# Editing a minibinder against a Bacillales peptidase

The target was a peptidase from Bacillales, possibly a single domain of it.

Target sequence: METQPYRYEAIFSLGHNCQVAAQLKRNGLRRQAGPWDWFNFASTADFCGMIRRRLEGFMQLEHLEIYGKSVNTYYVRDRQSTCLSFHDFKNTPDQPPLHDYAEFRERLDRRIARFNDCLASGQSVLLVRIIQHQQDAEAIYASIHETYANPHISMLFILHGEDSDIVELPSFAEDARLVRIPKGRTWEGDTEAWAAILSKIRLA

Starting binder sequence: MTEKEKVELIKEQLLKFAKKEGPEVYKIVKKAADGELKTLKDAKKFMEELMAKYPGNDELFNIFTSTFENPGQED

Structure prediction before any mutation:
Amino acid sequence: METQPYRYEAIFSLGHNCQVAAQLKRNGLRRQAGPWDWFNFASTADFCGMIRRRLEGFMQLEHLEIYGKSVNTYYVRDRQSTCLSFHDFKNTPDQPPLHDYAEFRERLDRRIARFNDCLASGQSVLLVRIIQHQQDAEAIYASIHETYANPHISMLFILHGEDSDIVELPSFAEDARLVRIPKGRTWEGDTEAWAAILSKIRLA
Amino acid sequence: MTEKEKVELIKEQLLKFAKKEGPEVYKIVKKAADGELKTLKDAKKFMEELMAKYPGNDELFNIFTSTFENPGQED
Repeated sequence: METQPYRYEAIFSLGHNCQVAAQLKRNGLRRQAGPWDWFNFASTADFCGMIRRRLEGFMQLEHLEIYGKSVNTYYVRDRQSTCLSFHDFKNTPDQPPLHDYAEFRERLDRRIARFNDCLASGQSVLLVRIIQHQQDAEAIYASIHETYANPHISMLFILHGEDSDIVELPSFAEDARLVRIPKGRTWEGDTEAWAAILSKIRLA
Repeated sequence: MTEKEKVELIKEQLLKFAKKEGPEVYKIVKKAADGELKTLKDAKKFMEELMAKYPGNDELFNIFTSTFENPGQED
């Protein structure tokens, strides 16, 4: 018997990378943007730390470090959280680096408020995260439930495996689900596997 | 940037990535960088093939998405 509720009032990606938000959108489950959607934030300890702060200080200008660039954007590290940005800060000719920070800040602040308000509201919420190690799930689960006094937050943790199987893994809580899926052939992951694991989830 | 300059930056990023991955990946990337990657279309196709060959690689995904996709524009 599955432990996840059939319907949720809100669904958010927790990352760790862009794959989750992309797959939620592809499956009609991303009605609104969250603050974690388009970053690479793999460190479990640092991510949990940012959760406990309710994203206070996340991506503050004085903490940002440019460490590289693509043809379109600068690569930016938040030195406090260790979160990485690859898509937010345009590499525009004749403009100083981070010239678009104010627009980024305003957009991110809206997403942070939305996320925090939703999780504190008592609504039924599903949070979805790709993790690298199965033991990371308990730490993340604890950080969420220590921070938000909403008993209706459920979590779906995704691990990538080497084979083509979709495997339900043993869980530590009734409101936490762990699934191992194939890696897929693109950055978006295995679209058929994602569709299968999301198939009974509905956004109210 | 011109298309030529963009392709050279992509080559630089890919070679740096490939050096970290090891000699087999480096050989593949070096061969492409030396003669096969002349346009953005060439680079995109090569990176799609590389992502399929080495699935689940975050760094490669980040290079690709920051270059060709730029997700996160919608609120």

Every structure and every effect on binding described here was predicted computationally, and none was measured.

## S66I

Binder S66, in helix 4, was changed to isoleucine. The serine hydrogen-bonded to target Y75 and lay against Y75 and F86, while its backbone bonded to target S70 and N72.

Predicted affinity fell sharply, and the starting design remained the incumbent, the best design so far. The variant could not be placed reliably on the target. A branched side chain with no hydroxyl probably suited this close, partly polar site poorly.

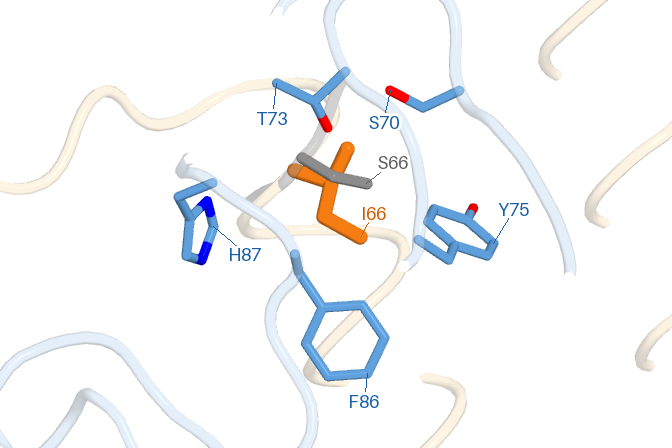
Binder edit S66I, with the old side chain in gray, the new one in orange, and target residues including S70, Y75 and F86 in blue. Dashes in these pictures mark polar contacts in a single prediction; a bond that most other predictions lack is treated as absent in the text.

## I63T

Threonine replaced binder I63, a helix 4 residue that only grazed target Y75.

Predicted binding was greatly reduced, and the edit was dropped. T63 grazed the same tyrosine, but binder S66 no longer packed against it, and a backbone hydrogen bond from binder D75 to target R114 did not compensate. The isoleucine may have helped position helix 4 despite its slight contact with the target.

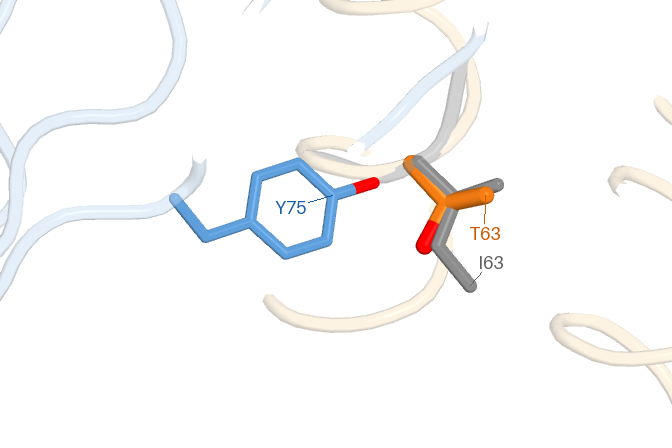
Binder edit I63T beside target Y75.

## A52K/N62H

This variant altered binder A52 in helix 3, which rested against target R185, and binder N62 in helix 4, which rested against target F86.

The pair was predicted to impair binding and was not kept. K52 and H62 retained the same partners, so the contacts did not explain the loss. Lysine beside arginine could have brought charge repulsion, but the histidine may also have contributed.

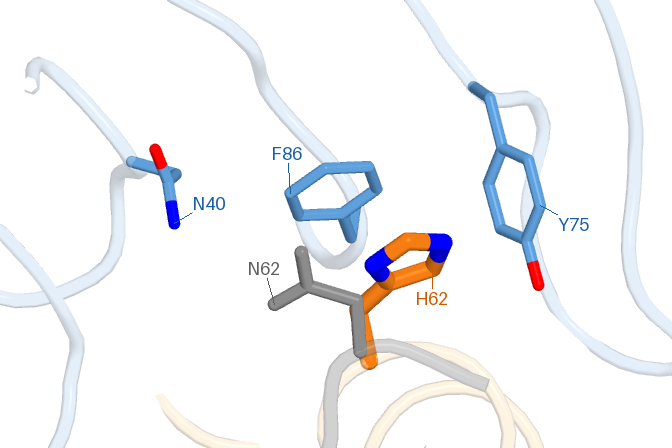
Binder edit N62H with target N40, Y75 and F86.

## A52L

Binder A52, the alanine against target R185, was next changed alone, to leucine.

Predicted affinity fell, leaving the incumbent in place. L52 still touched target R185. Both variants with a larger residue here fared worse, which suggested limited room, although only this one isolated the position.

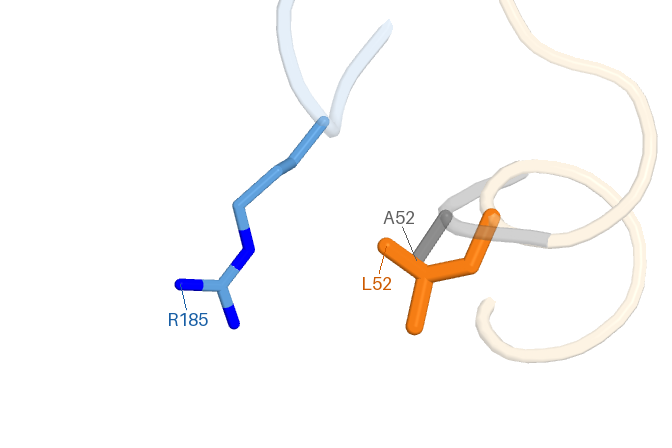
Binder edit A52L beside target R185.

## I10F/D58R

Binder I10 in helix 1, which brushed target V71, became phenylalanine. Binder D58 in helix 4, which hydrogen-bonded to target H16, N17 and N40, became arginine.

Predicted binding was severely reduced, and both edits were discarded. No dependable model of the complex emerged. Exchanging a short, negative hydrogen-bond acceptor for a long, positive donor plausibly disrupted the polar cluster, though the bulkier phenylalanine could also have disturbed helix 1.

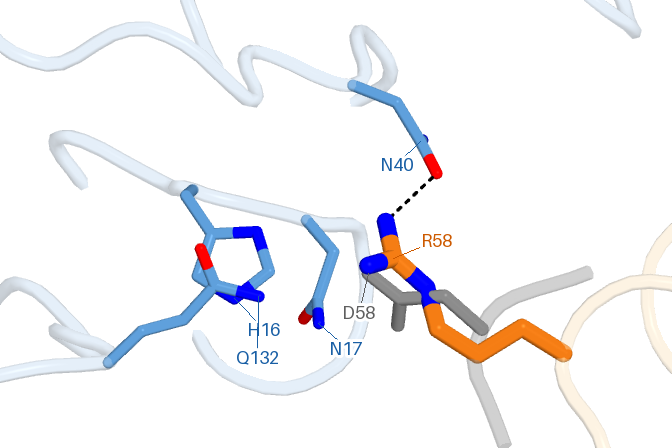
Binder edit D58R with target H16, N17, N40 and Q132.

## T65S

Binder T65 in helix 4 hydrogen-bonded to target H87 and nestled against H87 and W187. Changing it to serine kept the hydroxyl and removed a methyl group.

The edit was predicted to impair binding, so threonine stayed. S65 preserved the bond to target H87 and the contact with W187 but lost the packing against H87. Farther along the helix, binder D58 lost its bonds to target H16 and N40. The methyl group probably helped seat the helix as well as filling space.

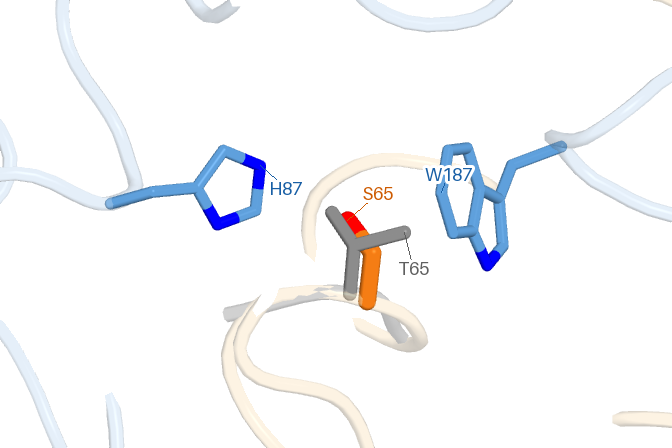
Binder edit T65S with target H87 and W187.

## M51W/E74W

Tryptophan replaced both binder M51 in helix 3, which lightly touched target R185 and W187, and binder E74 in the C-terminal loop, whose backbone hydrogen-bonded to target R111.

Predicted affinity fell steeply, and the incumbent was retained. The variant's position on the target was too uncertain for contacts to be assigned. Either large ring might have been hard to accommodate, and their effects could not be separated.

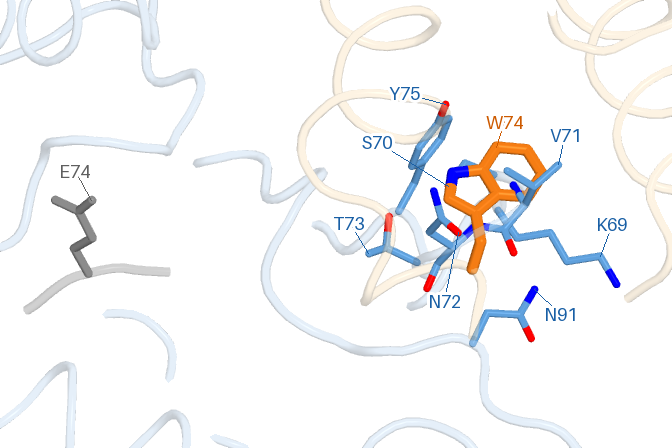
Binder edit E74W, with the variant laid onto the earlier design's pose and target residues including K69, V71, Y75 and N91.

## G72A

Binder G72, in the C-terminal loop, made only glancing contact with target W38 and R111. It was changed to alanine.

Predicted binding was improved, and this variant became the incumbent. A72 packed against target W38, and its neighbours adjusted: binder E69 exchanged packing against target W187 for a hydrogen bond to it, while binder N70 settled against target H87 and bonded to its backbone. The methyl group offered the aromatic ring a small nonpolar surface. Since alanine is less flexible than glycine, it may also have steadied the loop.

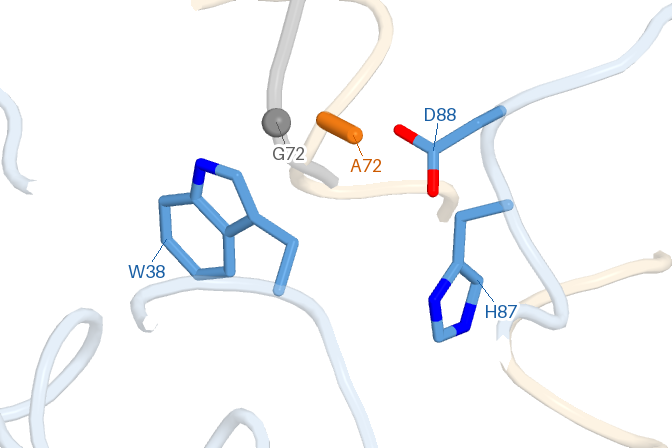
Binder edit G72A with target W38, H87 and D88.

## D75Y

On the G72A background, the binder's terminal residue D75 became tyrosine. In this incumbent the aspartate formed salt bridges with target R30 and R111 and both hydrogen-bonded to and lay against target W38, although it sat near the like charge of target D37.

A large fall in predicted affinity ruled the edit out. Y75 instead leaned on target R110 and hydrogen-bonded to it. Binder P71 and A72 picked up contacts, but binder E69 reverted to packing against target W187, and binder N70 lost its hold on target H87. The negative side chain had probably anchored the loop among the target's arginines.

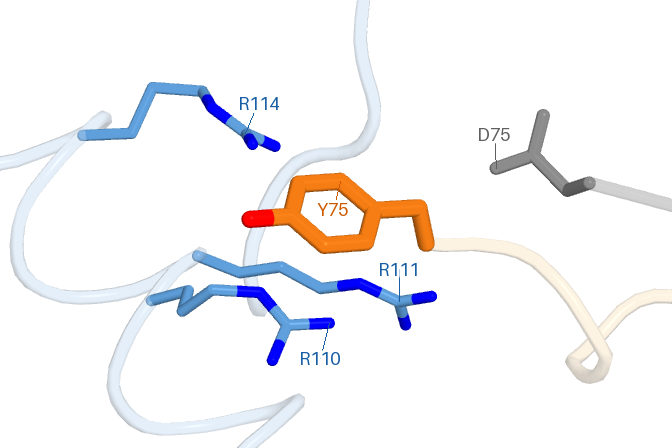
Binder edit D75Y, with the old binder laid onto the new pose, near target R110, R111 and R114.

## F61Y/D75K

Binder F61 in helix 4, which lay against target T186 and W187, became tyrosine. Binder D75, the salt-bridge partner of target R30 and R111, became lysine.

Together the edits were predicted to impair binding greatly, and neither was carried forward. The prediction gave no trustworthy arrangement of the complex. A positive side chain among arginines was a likely cause, consistent with D75Y, but a cost from the added hydroxyl at binder position 61 could not be excluded.

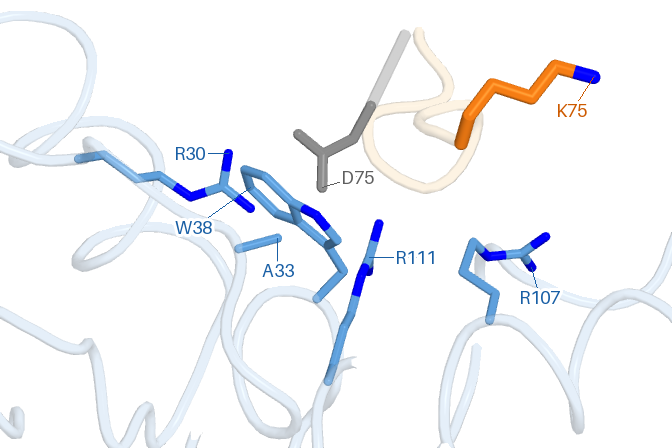
Binder edit D75K, with the variant laid onto the earlier design's pose and target residues including R30, W38, R107 and R111.

## M51Q

Glutamine replaced binder M51, the helix 3 residue that skimmed target R185 and W187.

Predicted affinity rose, and M51Q joined G72A in the incumbent. Q51 hydrogen-bonded to the backbone of target W187, and the backbones of binder A52 and target R185 bonded to each other. Glutamine has roughly the reach of methionine but ends in an amide, which apparently suited the available backbone groups of this target loop.

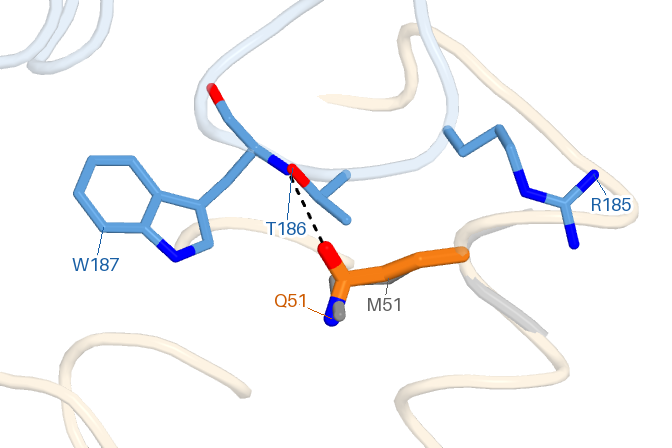
Binder edit M51Q with target R185, T186 and W187.

## A18G

Binder A18, in helix 1, had no persistent contact with the target and was changed to glycine.

Predicted binding was essentially unchanged, and the incumbent kept its alanine. G18 made no lasting contact either. Glycine tends to destabilize helices, but any such cost here seemed not to reach the interface.

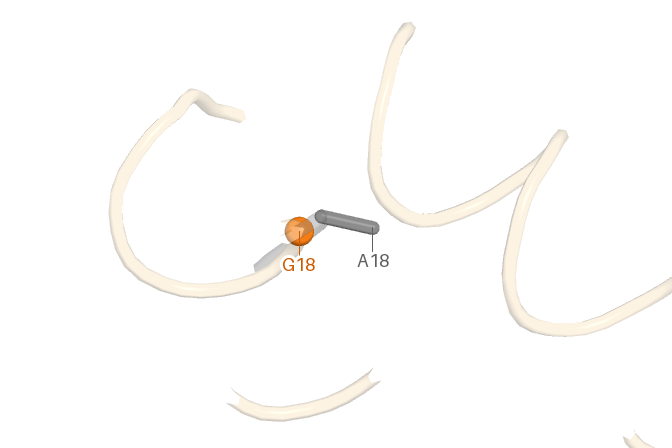
Binder edit A18G, with no target residue close enough to be drawn.

## E69Y

Binder E69, in the C-terminal loop, hydrogen-bonded to target W187 while lying near the like charge of target E188. It was changed to tyrosine.

Predicted binding was strongly reduced, and the variant was set aside. Y69 lay against target W187 without the hydrogen bond. That bond, a natural pairing of a carboxylate with a tryptophan NH, appeared to be worth more than aromatic contact and relief from repulsion.

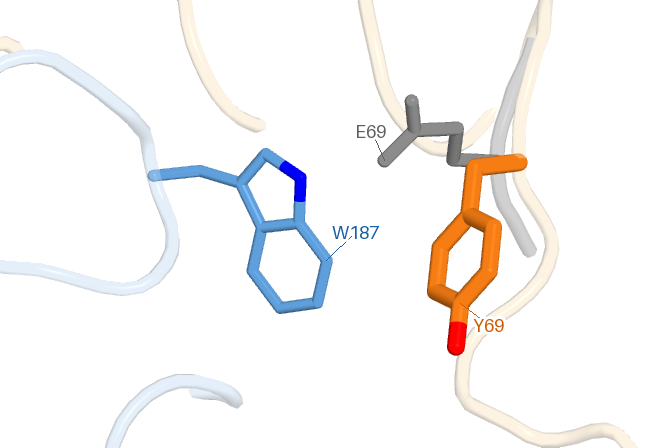
Binder edit E69Y beside target W187.

## E69R

The same binder glutamate, bonded to target W187 and close to target E188, was then changed to arginine, reversing its charge.

Predicted affinity fell far below that of the incumbent, which kept E69. R69 made only marginal contact with target W187 and E188 and formed no salt bridge. Both replacements lost the hydrogen bond, supporting the inference that a well-placed acceptor mattered more here than matching the nearby charge.

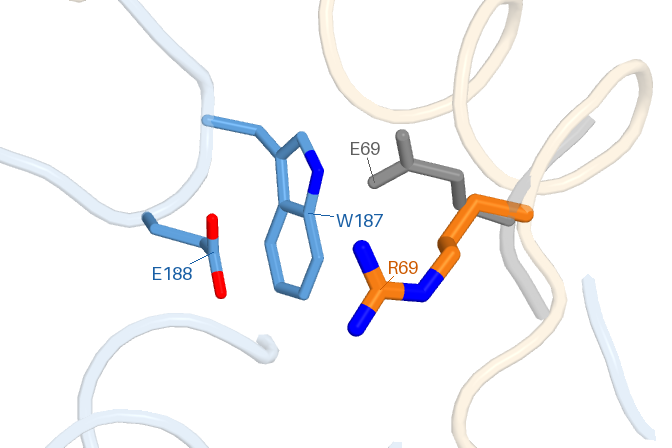
Binder edit E69R with target W187 and E188.

## Q13L/T67N

Binder Q13 in helix 1, which hydrogen-bonded to target Y75 and the backbone of target K69, became leucine. Binder T67 in helix 4, which touched target V71 and bonded through its backbone to target N72, became asparagine.

The pair was predicted to improve binding, and both edits entered the incumbent. L13 gave up the glutamine's hydrogen bonds and packed against target S70. N67 kept the threonine's contacts, added one with target S70, and hydrogen-bonded to the backbone of target V71. A closer fit around this target loop may have outweighed the lost bonds, but neither edit was tested alone.

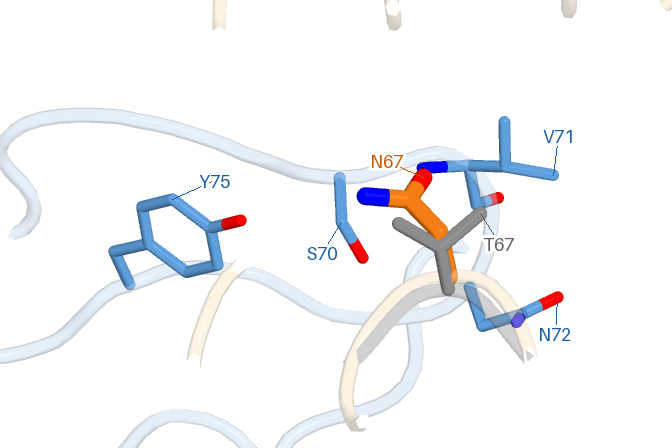
Binder edit T67N with target S70, V71, N72 and Y75.

## Q13L/M51Q/T67N/G72A

The best design overall combined these edits, and its predicted binding was greatly improved over the start, with a confidently modelled interface.

Final binder sequence: MTEKEKVELIKELLLKFAKKEGPEVYKIVKKAADGELKTLKDAKKFMEELQAKYPGNDELFNIFTSNFENPAQED

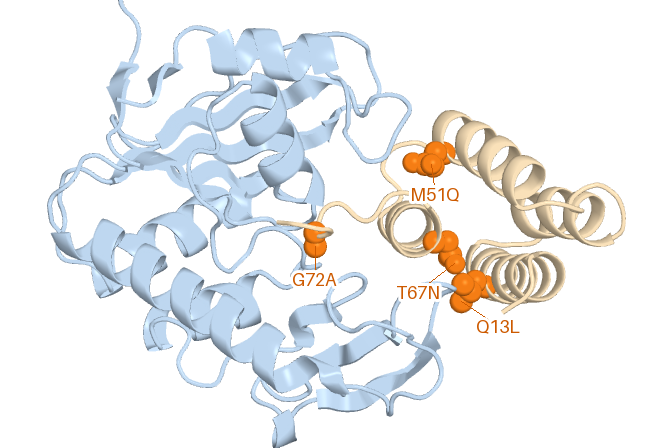
The whole final complex, with the target in pale blue, the binder in pale orange, and the side chains changed by Q13L/M51Q/T67N/G72A as orange spheres.

The predictions favored a binder whose helix 4 carried the centre of the interface. Binder D58 offered a short acceptor to target H16, N17 and N40, binder T65 gave target H87 both a hydroxyl and a methyl group, and a small, polar S66 fitted against target Y75 and F86. Binder F61 and F64 supplied aromatic packing against target W187, although D58 and F61 were edited only in pairs and F64 never was. Nonpolar I63 seemed to support the helix.

In the binder's C-terminal loop, the predictions favored glutamate at 69 to bond with target W187, alanine at 72 against target W38, and aspartate at 75 to pair with target R30 and R111. Elsewhere they favored amides that reached the backbone of target loops: binder Q51 at target W187, and binder N67, in company with L13, at target V71.

The changes to avoid, by these predictions, were added bulk at binder positions 52 and 66, smaller and more polar residues at 63 and 65, and loss of the acidic side chains at 69 and 75. Every variant that introduced a large aromatic or positively charged side chain had reduced predicted binding, whereas the gains came from modest changes in size that fitted the target's loops.